# Substitutions in an antibody Fv against a YlxR domain protein

A lone phenylalanine sits in a helix near the C-terminus of the target, a YlxR domain-containing protein from Chloroflexota. Acidic, polar and aliphatic side chains surround it.

Target sequence: MAKNKHIPLRTCVSCGKKTAKRELLRIVATPSVGIVVDSSGRVNGRGAYVCRDGDCGSDGLHRGRVEHVLRVKLEDDNWNELTDSIIQFVETSR

Starting antibody Fv: VH: QVQLQESGPGLVKPSQTLSLTCSFSGFSLSTYGMGVGWIRQPSGKGLEWLAHISWRDHKYYNPSLKSRLTISKDTSKNQVSLKITSVTAADTAVYFCARWGRSKDNGGSWGQGTLVTVSS VL: DIQMTQSTSSLSASVGDRVTITCRASQSFTDPVNWYQQKPGKAVKLLIYWTSKLQSGVPSRFSGSGSGTDYTLTISSLQQEDFATYFCQQTFKGPYTFGQGTKLEIK

Co-folded model of the target and the binder:
Amino acid sequence: MAKNKHIPLRTCVSCGKKTAKRELLRIVATPSVGIVVDSSGRVNGRGAYVCRDGDCGSDGLHRGRVEHVLRVKLEDDNWNELTDSIIQFVETSR
Amino acid sequence: QVQLQESGPGLVKPSQTLSLTCSFSGFSLSTYGMGVGWIRQPSGKGLEWLAHISWRDHKYYNPSLKSRLTISKDTSKNQVSLKITSVTAADTAVYFCARWGRSKDNGGSWGQGTLVTVSS
Amino acid sequence: DIQMTQSTSSLSASVGDRVTITCRASQSFTDPVNWYQQKPGKAVKLLIYWTSKLQSGVPSRFSGSGSGTDYTLTISSLQQEDFATYFCQQTFKGPYTFGQGTKLEIK
Repeated sequence: MAKNKHIPLRTCVSCGKKTAKRELLRIVATPSVGIVVDSSGRVNGRGAYVCRDGDCGSDGLHRGRVEHVLRVKLEDDNWNELTDSIIQFVETSR
Repeated sequence: QVQLQESGPGLVKPSQTLSLTCSFSGFSLSTYGMGVGWIRQPSGKGLEWLAHISWRDHKYYNPSLKSRLTISKDTSKNQVSLKITSVTAADTAVYFCARWGRSKDNGGSWGQGTLVTVSS
Repeated sequence: DIQMTQSTSSLSASVGDRVTITCRASQSFTDPVNWYQQKPGKAVKLLIYWTSKLQSGVPSRFSGSGSGTDYTLTISSLQQEDFATYFCQQTFKGPYTFGQGTKLEIK
């Protein structure tokens, strides 16, 4: 639980739902390895968050929104790896 | 039961194109989150990831080899192919295909491997 | 690229021993690390996926742990059939690199 008066909230980049940070999947732009799924919350970099259910991590995930939030430009290969990784991560969490 | 089997030429001359086929059963590349990957192992050495292809036809290549690799799939035949152009003796290895996809399936089933020797 | 290093290339142990094989990543990440067993003439076998999850059909004496840069495979009571080479692999970011392997020799 949060140490302070409130639980940290974040907004899903796909659907706009605002919920507890731990309920969302973090995507991070890193200086060293590019854009990755961050299951630990410890990866340094600018983060975006996505719901673990529905199509928010798949068909509802839009490249332009992700690029805007993370302030990066993605090549096609980077985008494809990210979206496949999100799907694979969600399947592992079940 | 998941099974994968590699097939290849056995012997390839330098500068030629090496073509490999992975035939599999017990799963389909039309399945959400599924894929097939290729790994190789030179004699007495470690494993090197080469490429994989996803159910959405997304193709991923080892950057050090990307210019020489082409991966493709035929979902109706349950086959994935890998081509390596301009081969040299350094491409001599046992070549494996493996199921690659959702985490519980990543590397969960491998073929037995096929030896490819590059020699004059 | 993330390099995976298994600093121990071979390891000798006796049946019944607790064995730990180490894999170090060149960059910090958490999950997913896989561990594989390779025996001559047999298909490569996945033991552990996602750092600590036991693959179906793998004996419970195998376990995995780690985070950041340091990952381990542990065999709690070594058996004769565990003589093999063990590889780690990171699947966090392409290229999905393997460690160099650790050959486990049973005395």

All structures and binding effects here were computed rather than measured, and may be mistaken. Each step altered the running best, initially the starting Fv. Binder residues are labelled heavy or light and numbered sequentially along each chain, not by an antibody scheme.

## 1. Heavy Y32Q and heavy R56L

Modeling suggested that, upon heavy Y32Q and heavy R56L, the binder lost affinity. The substitutions removed an aromatic ring from CDR-H1 and a positive charge from CDR-H2. Neither Fv could be placed reliably on the target, so contacts offered no explanation.

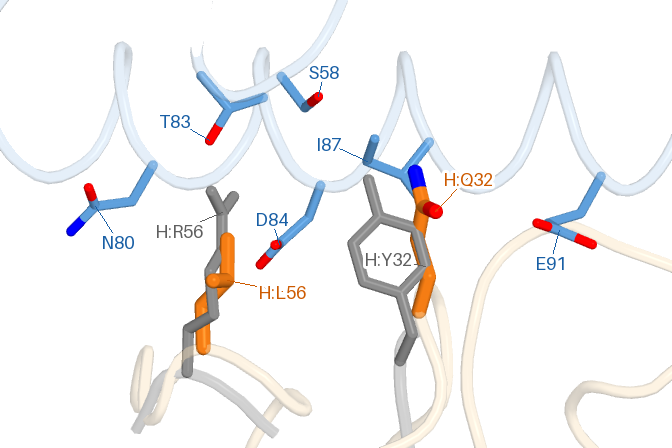
Heavy Y32Q and R56L, with old side chains in gray, new ones in orange, and target residues including T83, D84, I87 and E91 in blue. Throughout, dashed lines are the polar contacts of just the one model drawn; a bond that most other predictions lack is treated as absent in the text.

## 2. Heavy R102H and light T30D

As a result of heavy R102H and light T30D, predicted affinity decreased. Histidine replaced arginine in CDR-H3, and CDR-L1 gained a carboxylate. The binding geometry remained uncertain, and the pair was dropped.

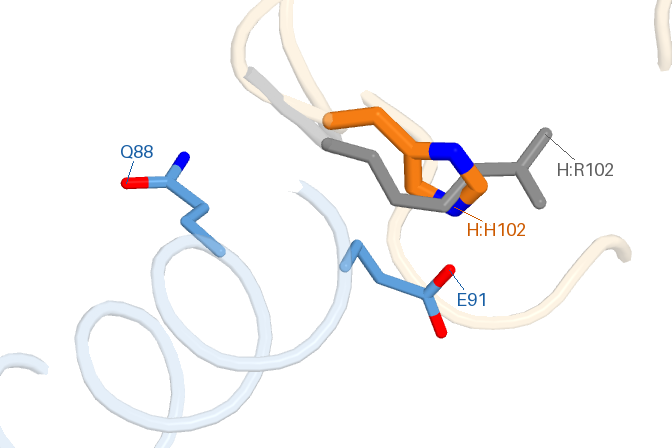
Heavy R102H with target Q88 and E91.

## 3. Heavy G101E

Heavy G101E was predicted to be affinity-reducing. Glutamate adds charge and allows fewer backbone conformations than glycine, either of which might have disturbed CDR-H3, but no dependable structure showed the cause.

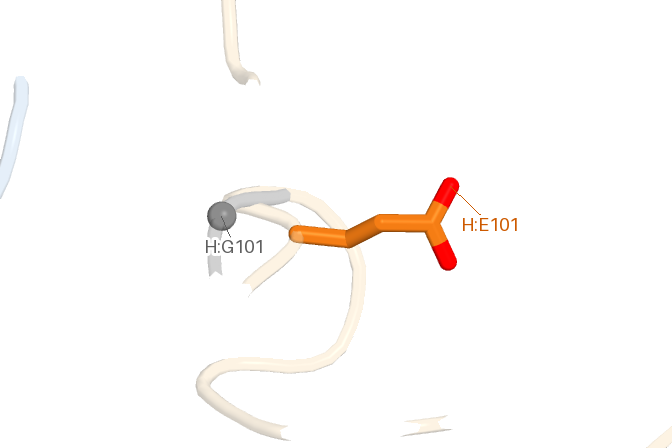
Heavy G101E, with the old binder superimposed on the new pose.

## 4. Heavy S103L and light K93E

Modeling indicated that heavy S103L with light K93E cost the binder affinity. A small hydroxyl side chain in CDR-H3 became hydrophobic, and a charge in CDR-L3 was reversed. Their effects could not be separated, and neither was kept.

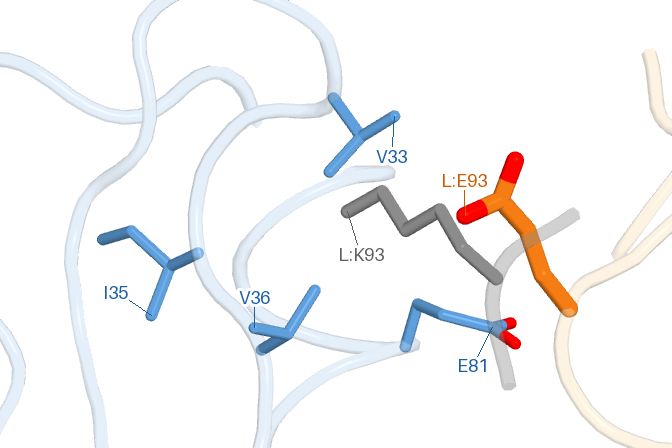
Light K93E with target V33, I35, V36 and E81.

## 5. Heavy S54K and heavy R56S

Following heavy S54K and heavy R56S, computed affinity fell. Together they shifted a positive charge two positions along CDR-H2, with no trustworthy complex to show what it faced.

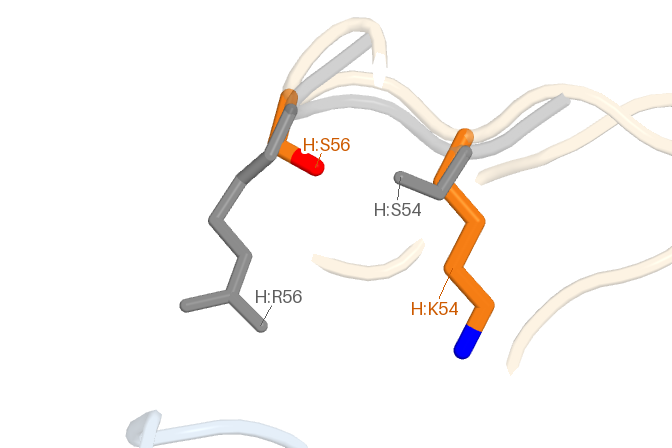
Heavy S54K and R56S, with the old binder superimposed on the new pose.

## 6. Heavy H58Y and light Y96L

The prediction for heavy H58Y with light Y96L was a reduction in affinity. CDR-H2 received a larger ring while CDR-L3 lost one. Again the contacts were unresolved.

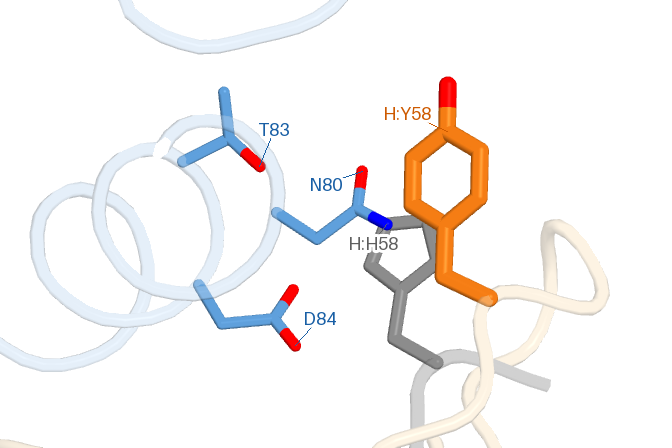
Heavy H58Y with target N80, T83 and D84.

## 7. Heavy H58L and light G94D

Modeling suggested that the binder lost affinity upon heavy H58L and light G94D. Leucine lacks histidine's hydrogen-bonding groups, and aspartate put a charge where CDR-L3 had no side chain. The placement stayed doubtful, and the starting Fv remained the running best.

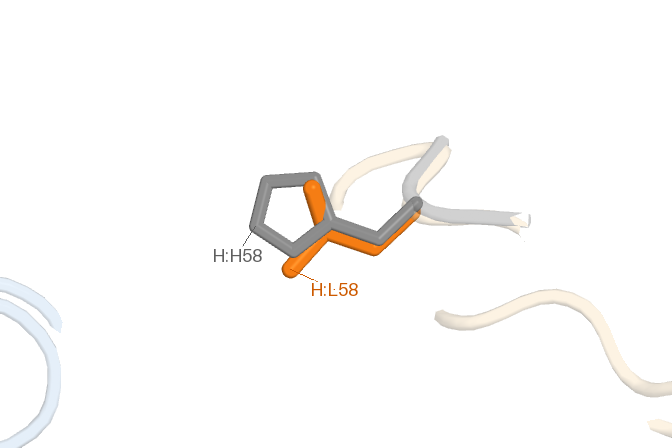
Heavy H58L, with the old binder superimposed on the new pose.

## 8. Heavy R102V and light D31N

As a result of heavy R102V and light D31N, predicted affinity increased greatly. The Fv now adopted a well-defined pose, in which heavy V102 of CDR-H3 rested against target I87. Light N31 in CDR-L1 made no persistent contact.

A nonpolar side chain plausibly suited the isoleucine better than arginine had. However, removing the light-chain carboxylate might also have eased the approach to an acidic helix, so the credit belonged to the pair. This variant became the running best.

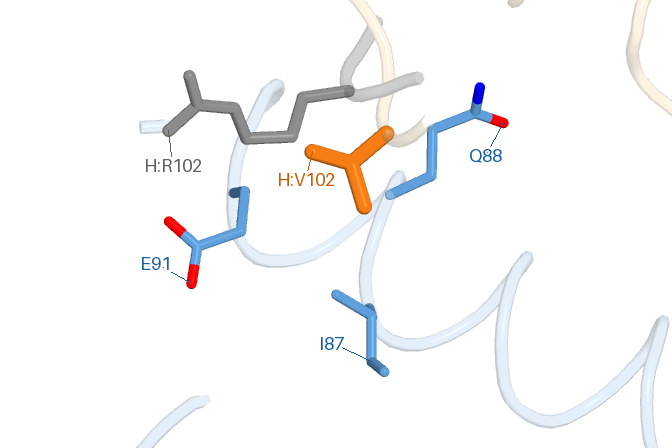
Heavy R102V with target I87, Q88 and E91.

## 9. Heavy Y32F and heavy R56W

Heavy Y32F with heavy R56W was predicted to be strongly affinity-reducing. In the running best, heavy Y32 lay against target I87, and heavy R56 formed a salt bridge with target D84. The variant had no reliable pose.

Phenylalanine keeps tyrosine's ring, whereas tryptophan cannot replace arginine's charge. Loss of the salt bridge was therefore the likelier cause, although this step did not isolate it. Both substitutions were discarded.

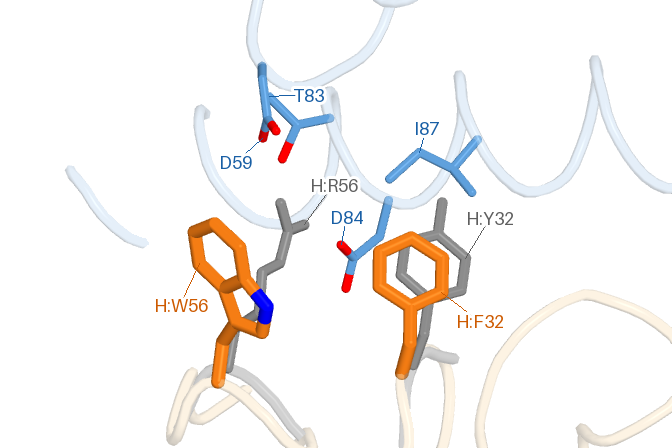
Heavy Y32F and R56W, overlaid on the earlier pose, with target T83, D84 and I87.

## 10. Heavy S54K and heavy R56F

Modeling suggested that, upon heavy S54K and heavy R56F, the binder lost much of its affinity. Heavy S54 had made no lasting contact, but the salt bridge from heavy R56 to target D84 was again removed, and the pose again became uncertain. A nearby lysine apparently could not stand in for the arginine, consistent with step 5. The running best was unchanged.

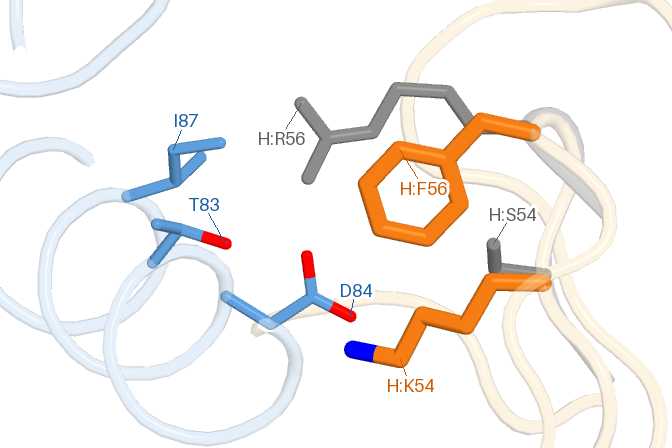
Heavy S54K and R56F, overlaid on the earlier pose, with target T83, D84 and I87.

## 11. Heavy S54N and heavy V102F

With heavy S54N and heavy V102F, computed affinity rose. Unlike the serine, heavy N54 hydrogen-bonded to target D84, and heavy H58 gained a bond to the same residue. Where valine had touched only target I87, heavy F102 spread across I87, Q88 and E91.

Two packing contacts were lost, those of light K53 with target T92 and light F92 with target V37. The added hydrogen bonds, the broader ring or both presumably outweighed them, and the pair was carried forward.

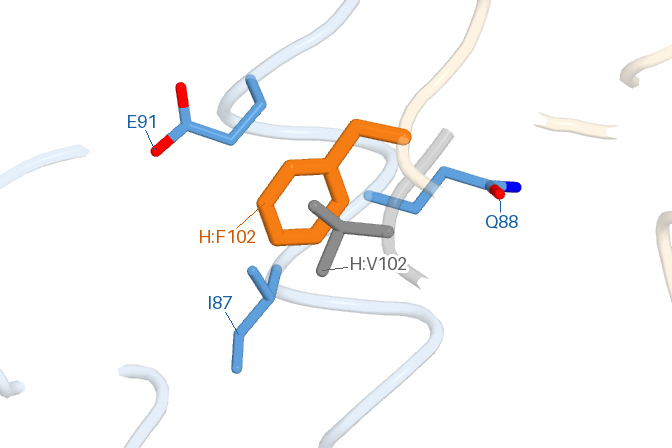
Heavy V102F with target I87, Q88 and E91.

## 12. Heavy H58E

Heavy H58E was computed to be sharply affinity-reducing. The histidine had packed against target N80 and hydrogen-bonded to target D84, whereas the variant could not be positioned with confidence. Glutamate would bring one carboxylate close to another, making repulsion a reasonable inference. Histidine was retained.

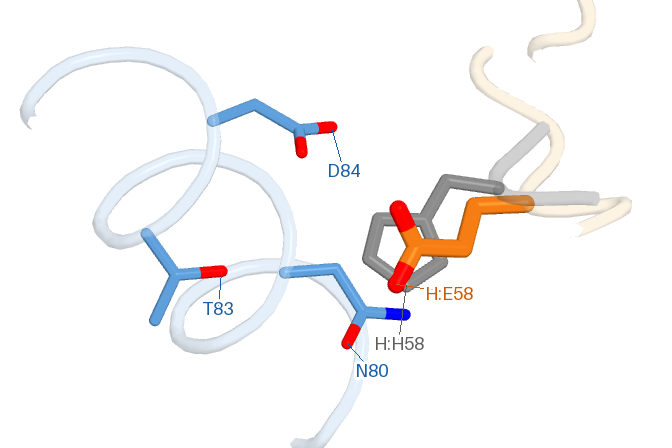
Heavy H58E, overlaid on the earlier pose, with target N80, T83 and D84.

## 13. Light G94P

Modeling suggested that, upon light G94P, the binder gained affinity. The glycine backbone had hydrogen-bonded to target E81, and proline packed against that residue instead.

The effects reached the other chain. Heavy H58 gained a hydrogen bond to target N80 and packing against D84, while heavy F102 gained a backbone hydrogen bond to target T92. The binder gave up a salt bridge from heavy K66 to target D77, packing of heavy S103 against target T92, and a hydrogen bond from light Q27 to target S32. Proline may have stiffened CDR-L3 and reseated the Fv on the helix. It joined the running best.

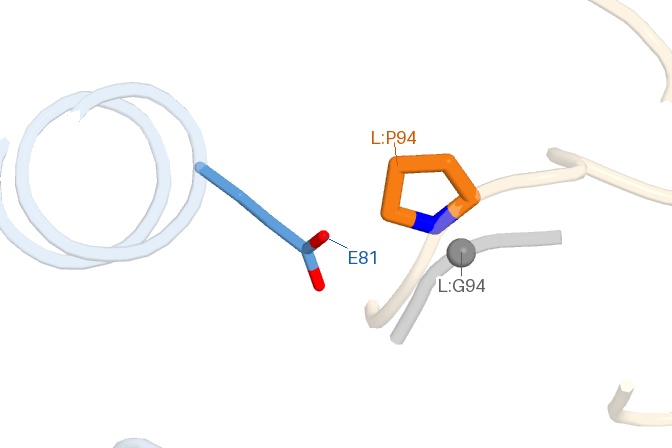
Light G94P with target E81.

## 14. Heavy W100N and heavy G107R

As a result of heavy W100N and heavy G107R, predicted affinity increased. Heavy position 100 made no stable target contact before or after, and heavy R107 only grazed target T92, where glycine had made no steady contact. Elsewhere, light K53 began to pack against target S93 and hydrogen-bond to its backbone.

The substituted residues' own contacts explained little, so the benefit may have come indirectly through the shape or charge of CDR-H3. Both were kept.

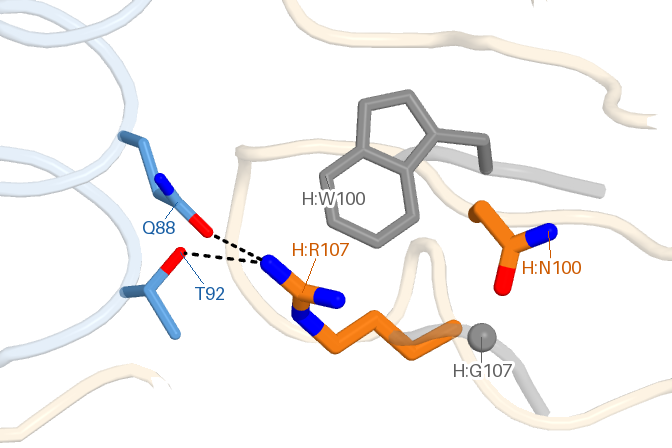
Heavy W100N and G107R with target Q88 and T92.

## 15. Heavy Y32E and light W50T

Heavy Y32E with light W50T was predicted to be strongly affinity-reducing. Heavy Y32 had lain against target I87 and E91, and glutamate held neither. Light W50 in CDR-L2 had covered target Q88, F89, T92 and S93, whereas threonine merely brushed T92.

Light P32 also parted from target F89, and target T92 lost both its packing with light Y49 and its backbone hydrogen bond with heavy F102. New packing of light K93 against target V33 and E81 did not compensate. Removing two broad rings probably stripped away too much contact surface, though their shares were unknown. The running best stood.

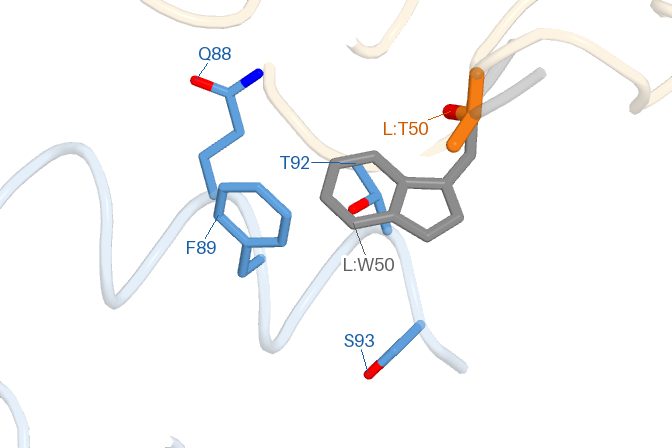
Light W50T with target Q88, F89, T92 and S93.

## The final design and the target's preferences

The best design overall came from step 14 and was predicted to bind far better than the start. It carried heavy S54N, W100N, R102F and G107R, with light D31N and G94P.

Final Fv: VH: QVQLQESGPGLVKPSQTLSLTCSFSGFSLSTYGMGVGWIRQPSGKGLEWLAHINWRDHKYYNPSLKSRLTISKDTSKNQVSLKITSVTAADTAVYFCARNGFSKDNRGSWGQGTLVTVSS VL: DIQMTQSTSSLSASVGDRVTITCRASQSFTNPVNWYQQKPGKAVKLLIYWTSKLQSGVPSRFSGSGSGTDYTLTISSLQQEDFATYFCQQTFKPPYTFGQGTKLEIK

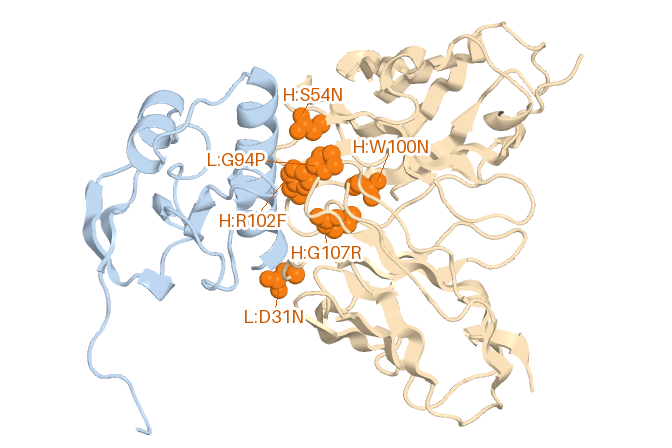
The final complex, with the target in pale blue, the binder in pale orange, and side chains that differ from the start as orange spheres.

The predictions favored a binder that followed the target helix from N80 to S93. At the acidic end, they favored hydrogen-bond donors and positive charge. Heavy R56 formed a salt bridge with target D84, while heavy N54, H58 and Y60 hydrogen-bonded to it. Target E81 paired with light K93 and packed against light P94.

Farther along, the models favored aromatic surfaces. Heavy Y32, W55 and F102 gathered around target I87, and light W50, F92 and P32 around target F89. Light T91 hydrogen-bonded to target Q88, while light Y49 and K53 met target T92 and S93, respectively.

The clearest thing to avoid was an acid at heavy position 58, beside target D84; glutamate at heavy 101 was also disfavored on its own. Every variant that replaced heavy R56, heavy Y32 or light W50 had lower predicted affinity, although each of those substitutions was tested only alongside another.